User: The target is a bacterial DUF86 domain-containing protein.

Target sequence: MIVLERLQRLETTVRELQRFAQTYSLADVRQNTHLEWALRYGFLEAIQMVIDISCQIVSRHNLGIPSTYAECIDLLHCAGYVDHHLANTLCGIVGLRNILVPEYVSVDLEQLYELLHRISDFQQFAEQIKNQG

Starting nanobody sequence: EVQLVESGGGLVQPGGSLTLSCAASGFTISDNDMAWYRQAPGKKRELVAGVYLRWLFAYMDSVKGRFTISRDNAKNSVYLQMNSLRAEDTAVYYCAALRDYPPGYDYWGQGTLVTVSS

The two are predicted to dock like this:
Amino acid sequence: MIVLERLQRLETTVRELQRFAQTYSLADVRQNTHLEWALRYGFLEAIQMVIDISCQIVSRHNLGIPSTYAECIDLLHCAGYVDHHLANTLCGIVGLRNILVPEYVSVDLEQLYELLHRISDFQQFAEQIKNQG
Amino acid sequence: EVQLVESGGGLVQPGGSLTLSCAASGFTISDNDMAWYRQAPGKKRELVAGVYLRWLFAYMDSVKGRFTISRDNAKNSVYLQMNSLRAEDTAVYYCAALRDYPPGYDYWGQGTLVTVSS
């Protein structure tokens, strides 16, 4: 089942980001471009899995016709898959693709590293989706 | 109704400064991702600066250190301070309220022209 495969990828990505936070400091990231790339890609992967899972559930269960990725998350909330607080948070996080995809855009490394505090939001999403079966 | 109105564009010499303003109505800027984009003739529109998640600032590489995005929540306005202007900064600058990715619900102003020329 495609949703289960994507949930497994999301959970793997969350574990890798947690390990990254435990292993490397901001100073390490400032000294090693490869760590910055890993951090950016790890977040892009997690964001993409949330989008894919959300929009696939909406489509499979006919929860509505979303016109945006954030609307997929809103429809999940309206259908009871995720709570209101998590839905609001994730709608904001989906927008980060606007600054993580373009190669000509820089995000301050301290702010990029600070995103590691948002790992728990992705974990909660996976848990709430699994609880709804 | 949602409106974004840019102002402050004009002609300026290389090395000069300009402040662009974007007045928003119909929504609260502090609840949204806000950005400045620019488009030079014959080029694709590109992100110049933005503020995301209320606190995360991003800048295109060529303007980092020269441009600063800021907000005044009391005036419901966003600003772009542009210093050390160069000829390649010549473009129409657009204010945008970014609701989602990819932009399907984005609100855009009509743009303000910045020309950097001696």

All structures and binding effects here are computed from modelled interfaces, not measured.

Do the binder mutations L53T and Y59H damage the interface?

Model: Yes, predicted binding suffers. L53 rests against target G92 and L96, and Y59 shares a backbone hydrogen bond with target S106. The mutant cannot be placed reliably. Losing leucine's nonpolar surface may matter, but neither mutation is tested alone. The starting design remains the current lead.

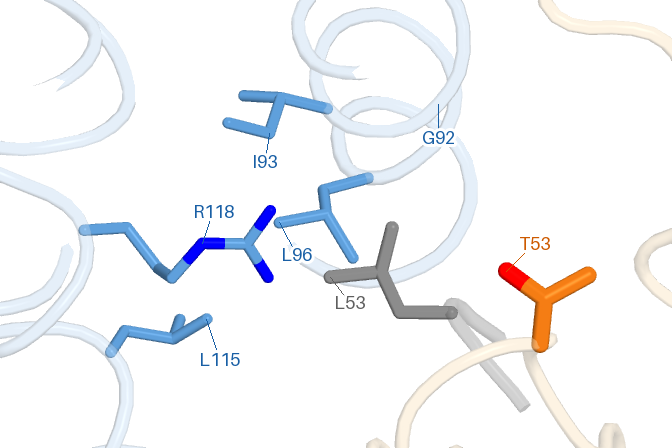
L53T is overlaid on the earlier pose near target G92 and L96, with the old side chain gray, the new orange and target residues blue. In every panel, a dashed line is a polar contact in that particular model; a bond that most other predictions lack is treated as absent in the text.

User: Is binding lost with W55E and Y101G?

Model: Yes, it is predicted to decline. W55 lies against target Q111, E114 and L115, and Y101 against target R97. No dependable pose emerges, perhaps because two aromatic rings disappear and a negative charge arrives near target E114.

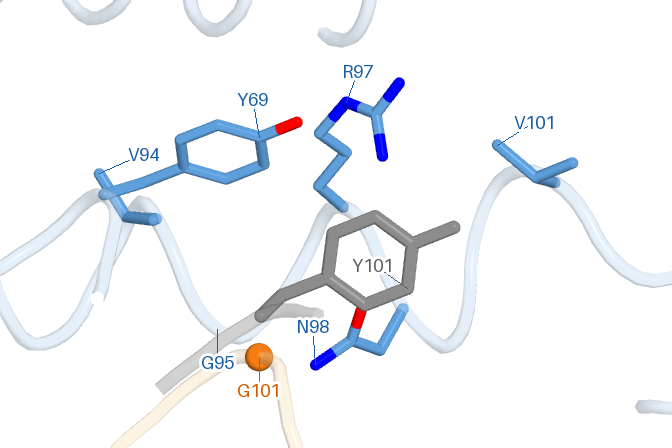
Y101G is shown with target Y69, R97 and N98.

User: If the binder carried A58S, would binding get stronger?

Model: No, it is expected to weaken instead. A58 touches target I99, and the serine mutant has no clear placement. A hydroxyl probably suits this nonpolar contact poorly.

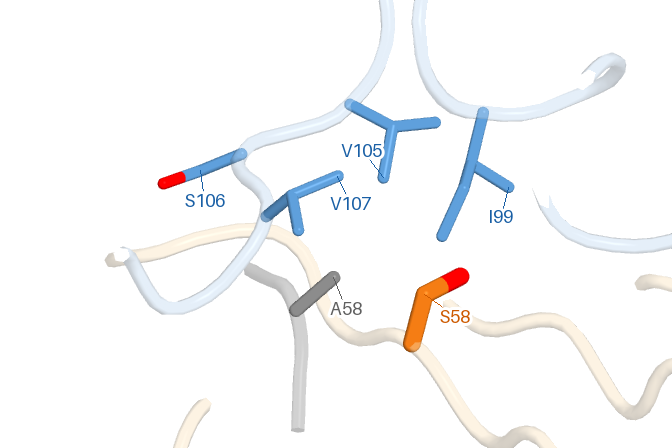
A58S is shown with target I99, V105 and V107.

User: With L56P, does the binder become less sticky?

Model: Yes, less sticky in the model. L56 nestles against target V107 and L115, while the mutant's position is uncertain. Proline may shorten that hydrophobic reach or distort CDR2.

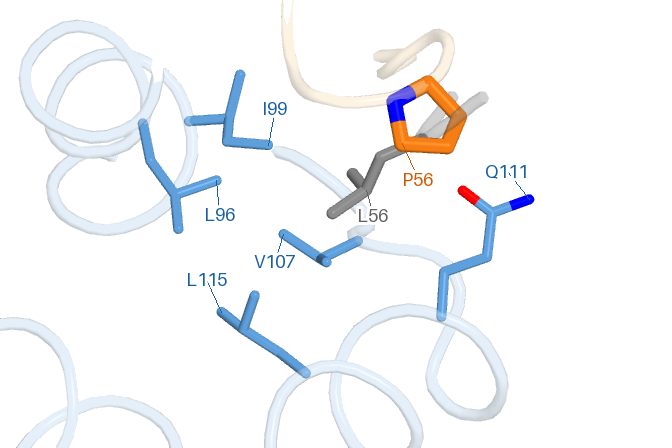
L56P is shown with target V107, Q111 and L115.

User: Can you tell me whether D100S damages the interface?

Model: No, predicted binding benefits greatly, and this becomes the current lead. D100 hydrogen-bonds to target T68 and the backbone of A70, whereas S100 only grazes target A70, C91 and G92. The gains appear elsewhere in CDR3: Y101 now meets target C91, and P103 meets target E71. Removing a negative charge may let the loop settle beside the target's acidic E71 and D74.

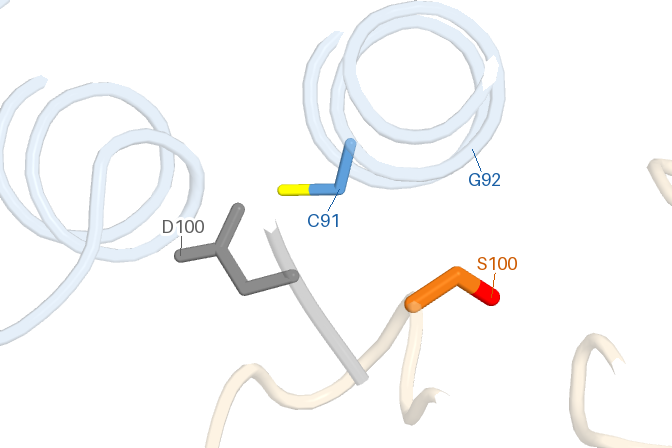
D100S is shown near target C91 and G92, with the old binder overlaid on the new pose.

User: Is binding lost with Y101S?

Model: Yes, modelled binding declines. In the current lead, Y101 hydrogen-bonds to target D74 and also lies against H84, A87, N88 and C91. Serine keeps no lasting contact there, and binder P103 loses target A70 and E71, suggesting that the tyrosine steadies the loop.

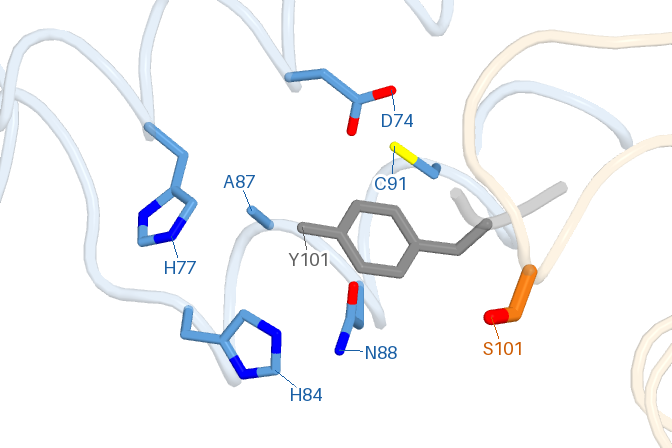
Y101S is shown with target D74, H84 and C91.

User: Would Y52F with F57M strengthen binding?

Model: No, predicted binding stays about the same, so neither is kept. F52 retains tyrosine's contacts with target L96 and I99 and adds N98. Binder position 57 bonds to target Q111 through its backbone, which methionine can do just as phenylalanine does.

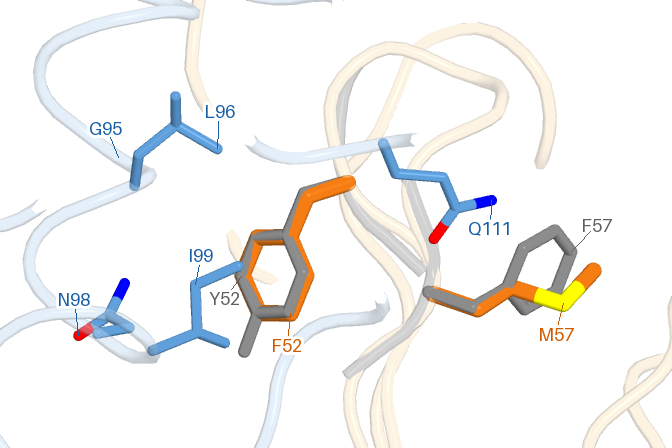
Y52F and F57M are shown with target L96, N98, I99 and Q111.

User: With F57T and L98R, is the binder less sticky?

Model: No, it is predicted to be stickier, and both join D100S in the current lead. T57 keeps the backbone bond to target Q111 and adds one through its hydroxyl. L98 only brushes target N98, and R98 has no stable partner. Meanwhile, binder L56 gains target L96, and W55 loses its backbone bond to target Q111. Threonine's extra bond is a plausible contributor, though the mutations are not separated.

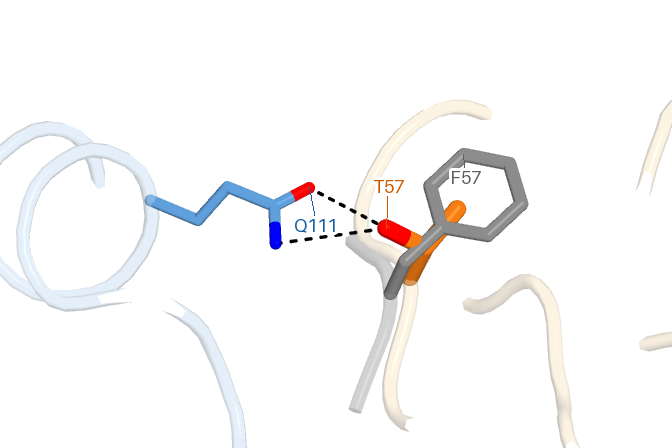
F57T is shown with target Q111.

User: Do W55H and Y101K harm the interface?

Model: Yes, binding is expected to suffer. H55 touches and bonds to target Q111 but lacks tryptophan's contacts with E114 and L115. K101 holds none of tyrosine's partners, even the oppositely charged target D74. New contacts elsewhere, including a backbone bond from T57 to target D108, apparently fail to compensate.

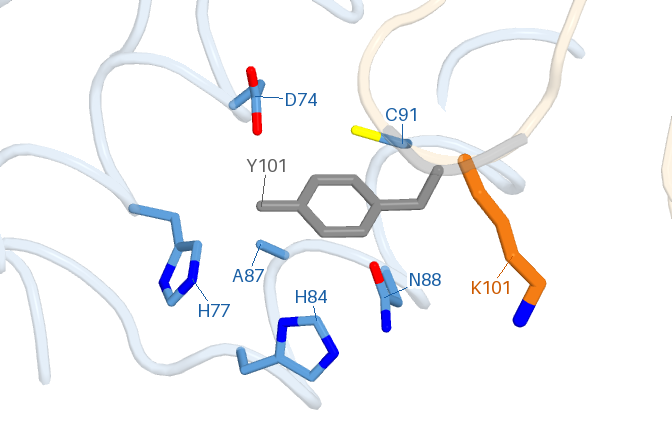
Y101K is shown with target D74, H84 and N88.

User: Is binding lost with S100D?

Model: Yes, predicted binding falls sharply. S100 only skims target C91 and G92, yet restoring aspartate leaves no reliable pose. Serine's value therefore seems to lie in being small and neutral more than in its own contacts.

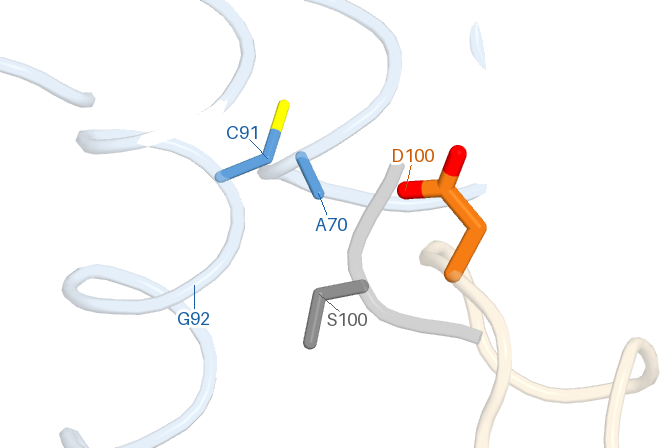
S100D is overlaid on the earlier pose near target A70, C91 and G92.

User: If the current lead carried Y101S, would it bind more strongly?

Model: No, it would weaken greatly in the model. Serine again gives up the bond to target D74 and the ring's surrounding contacts, while binder P103 loses target A70, E71 and D74. The two CDR3 residues appear to work together.

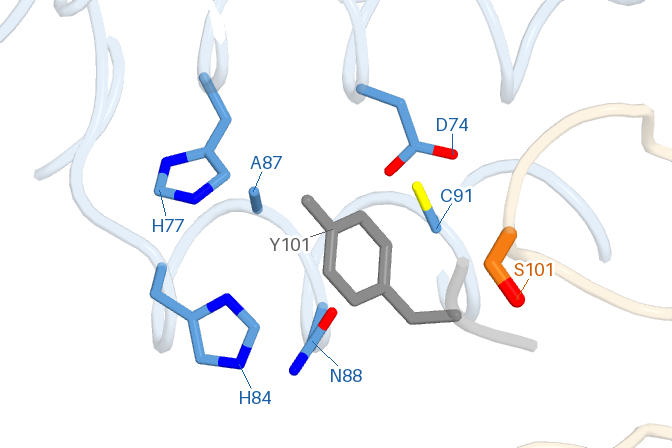
Y101S is shown with target D74, A87, N88 and C91.

User: Do Y52K and L53K make the binder less sticky?

Model: Yes, far less sticky by prediction. Y52 covers target L96 and I99, and L53 covers target G92 and L96. The mutant finds no convincing placement, plausibly because burying two charges on a nonpolar surface is costly.

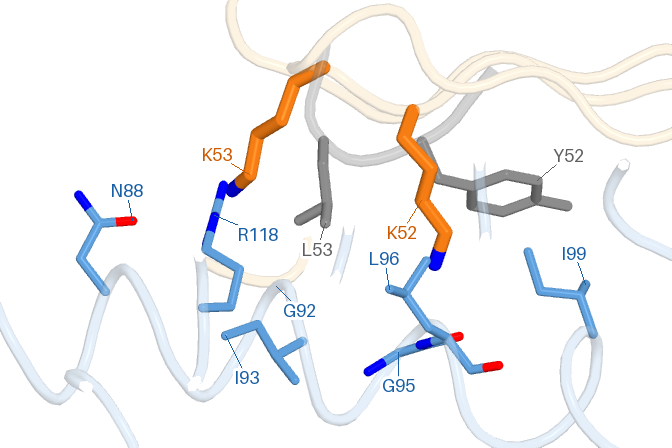
Y52K and L53K are overlaid on the earlier pose near target G92, L96 and I99.

User: Would L56H with P103R damage the interface?

Model: Yes, computed binding suffers badly. L56 contacts target L96, V107, Q111 and L115, while P103 fits against target A70, E71, D74 and C91. The mutant has no trustworthy pose. Histidine may be too polar, or arginine too bulky despite the nearby acids.

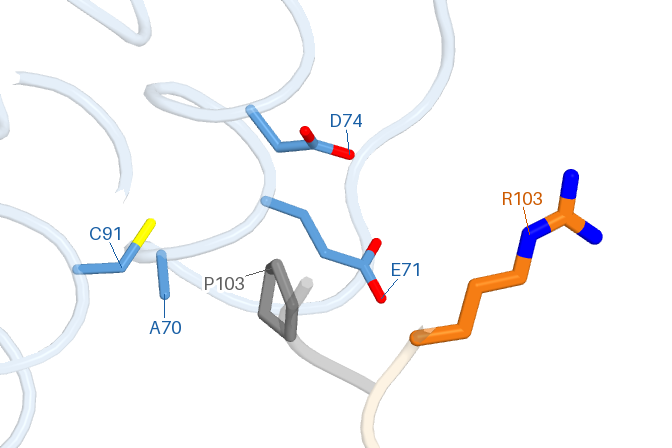
P103R is overlaid on the earlier pose near target A70, E71, D74 and C91.

User: Is binding lost with Y52A and Y105Q?

Model: No, a gain is predicted, and both enter the current lead. A52 keeps only a trace of tyrosine's contact with target L96 and I99, but Q105 hydrogen-bonds to target S67, where Y105 has no steady partner. Binder R98 now bonds to the backbone of target C91, W55 regains its backbone bond to target Q111, and L56 trades target L96 for I99. The new bond or a resettled interface could explain the gain, so neither mutation gets sole credit.

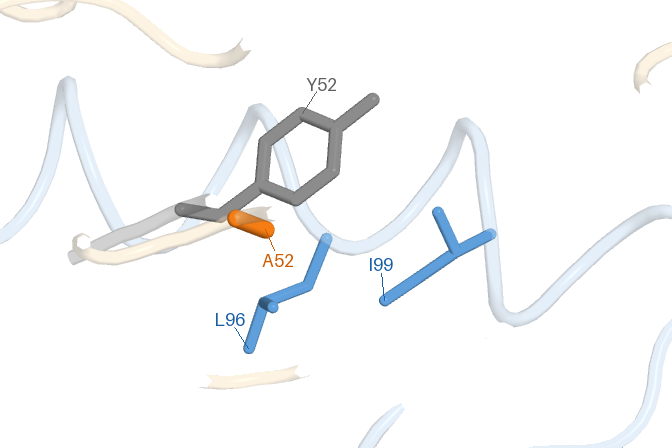
Y52A is shown with target L96 and I99.

User: Would P103Y make binding stronger?

Model: No, it is predicted to weaken severely. Proline sits against target A70, E71, D74 and C91, while the tyrosine mutant cannot be positioned with confidence. As with arginine, a large side chain may crowd the site, or the loop may need proline's rigidity.

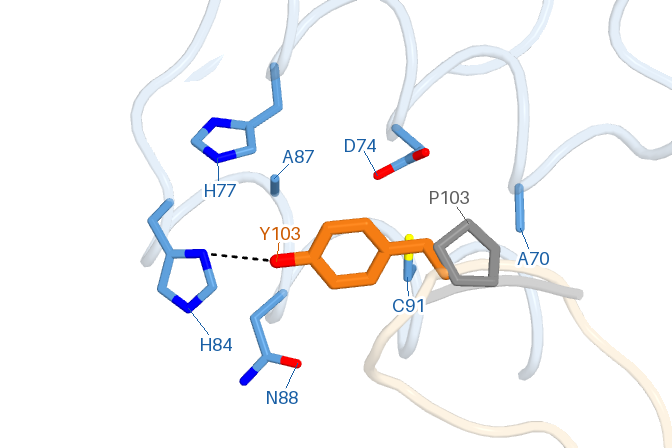
P103Y is shown with target A70, D74, H77 and C91.

User: Which design is best overall, and what does this target want from a binder?

Model: The best carries Y52A, F57T, L98R, D100S and Y105Q, and its predicted binding is far better than the starting design's.

Final sequence: EVQLVESGGGLVQPGGSLTLSCAASGFTISDNDMAWYRQAPGKKRELVAGVALRWLTAYMDSVKGRFTISRDNAKNSVYLQMNSLRAEDTAVYYCAARRSYPPGQDYWGQGTLVTVSS

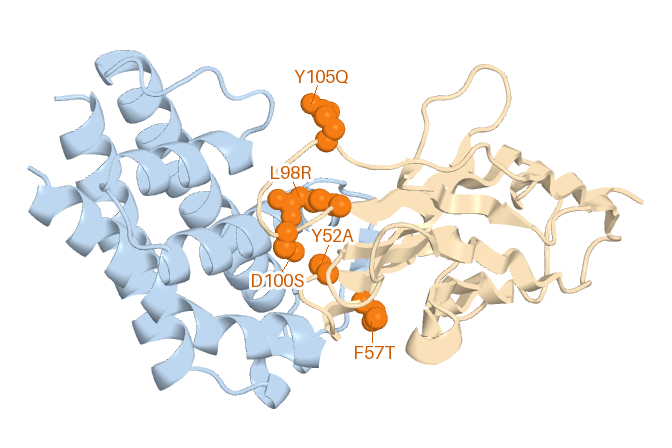
The final complex shows the target in pale blue and the binder in pale orange, with side chains that differ from the start as orange spheres.

In CDR3, the predictions favor a small, neutral residue at 100, tyrosine at 101 to bond with target D74 and cover the neighboring helical surface, and compact proline at 103.

In CDR2, they favor nonpolar L53, W55, L56 and A58 over the target patch containing L96, I99, V107 and L115, although 53 and 55 are only changed in double mutants. Binder position 52 does not need a ring. Binder T57, R98 and Q105 add hydrogen bonds to target Q111, C91 and S67, respectively, though their separate worth is unknown. Binder L47, Y59 and D61 hold the target's Y104 to S106 stretch through backbone bonds.

The predictions argue against aspartate at binder position 100, losing the ring at 101, bulk at 103, proline at 56, and polar or charged replacements in CDR2's hydrophobic patch.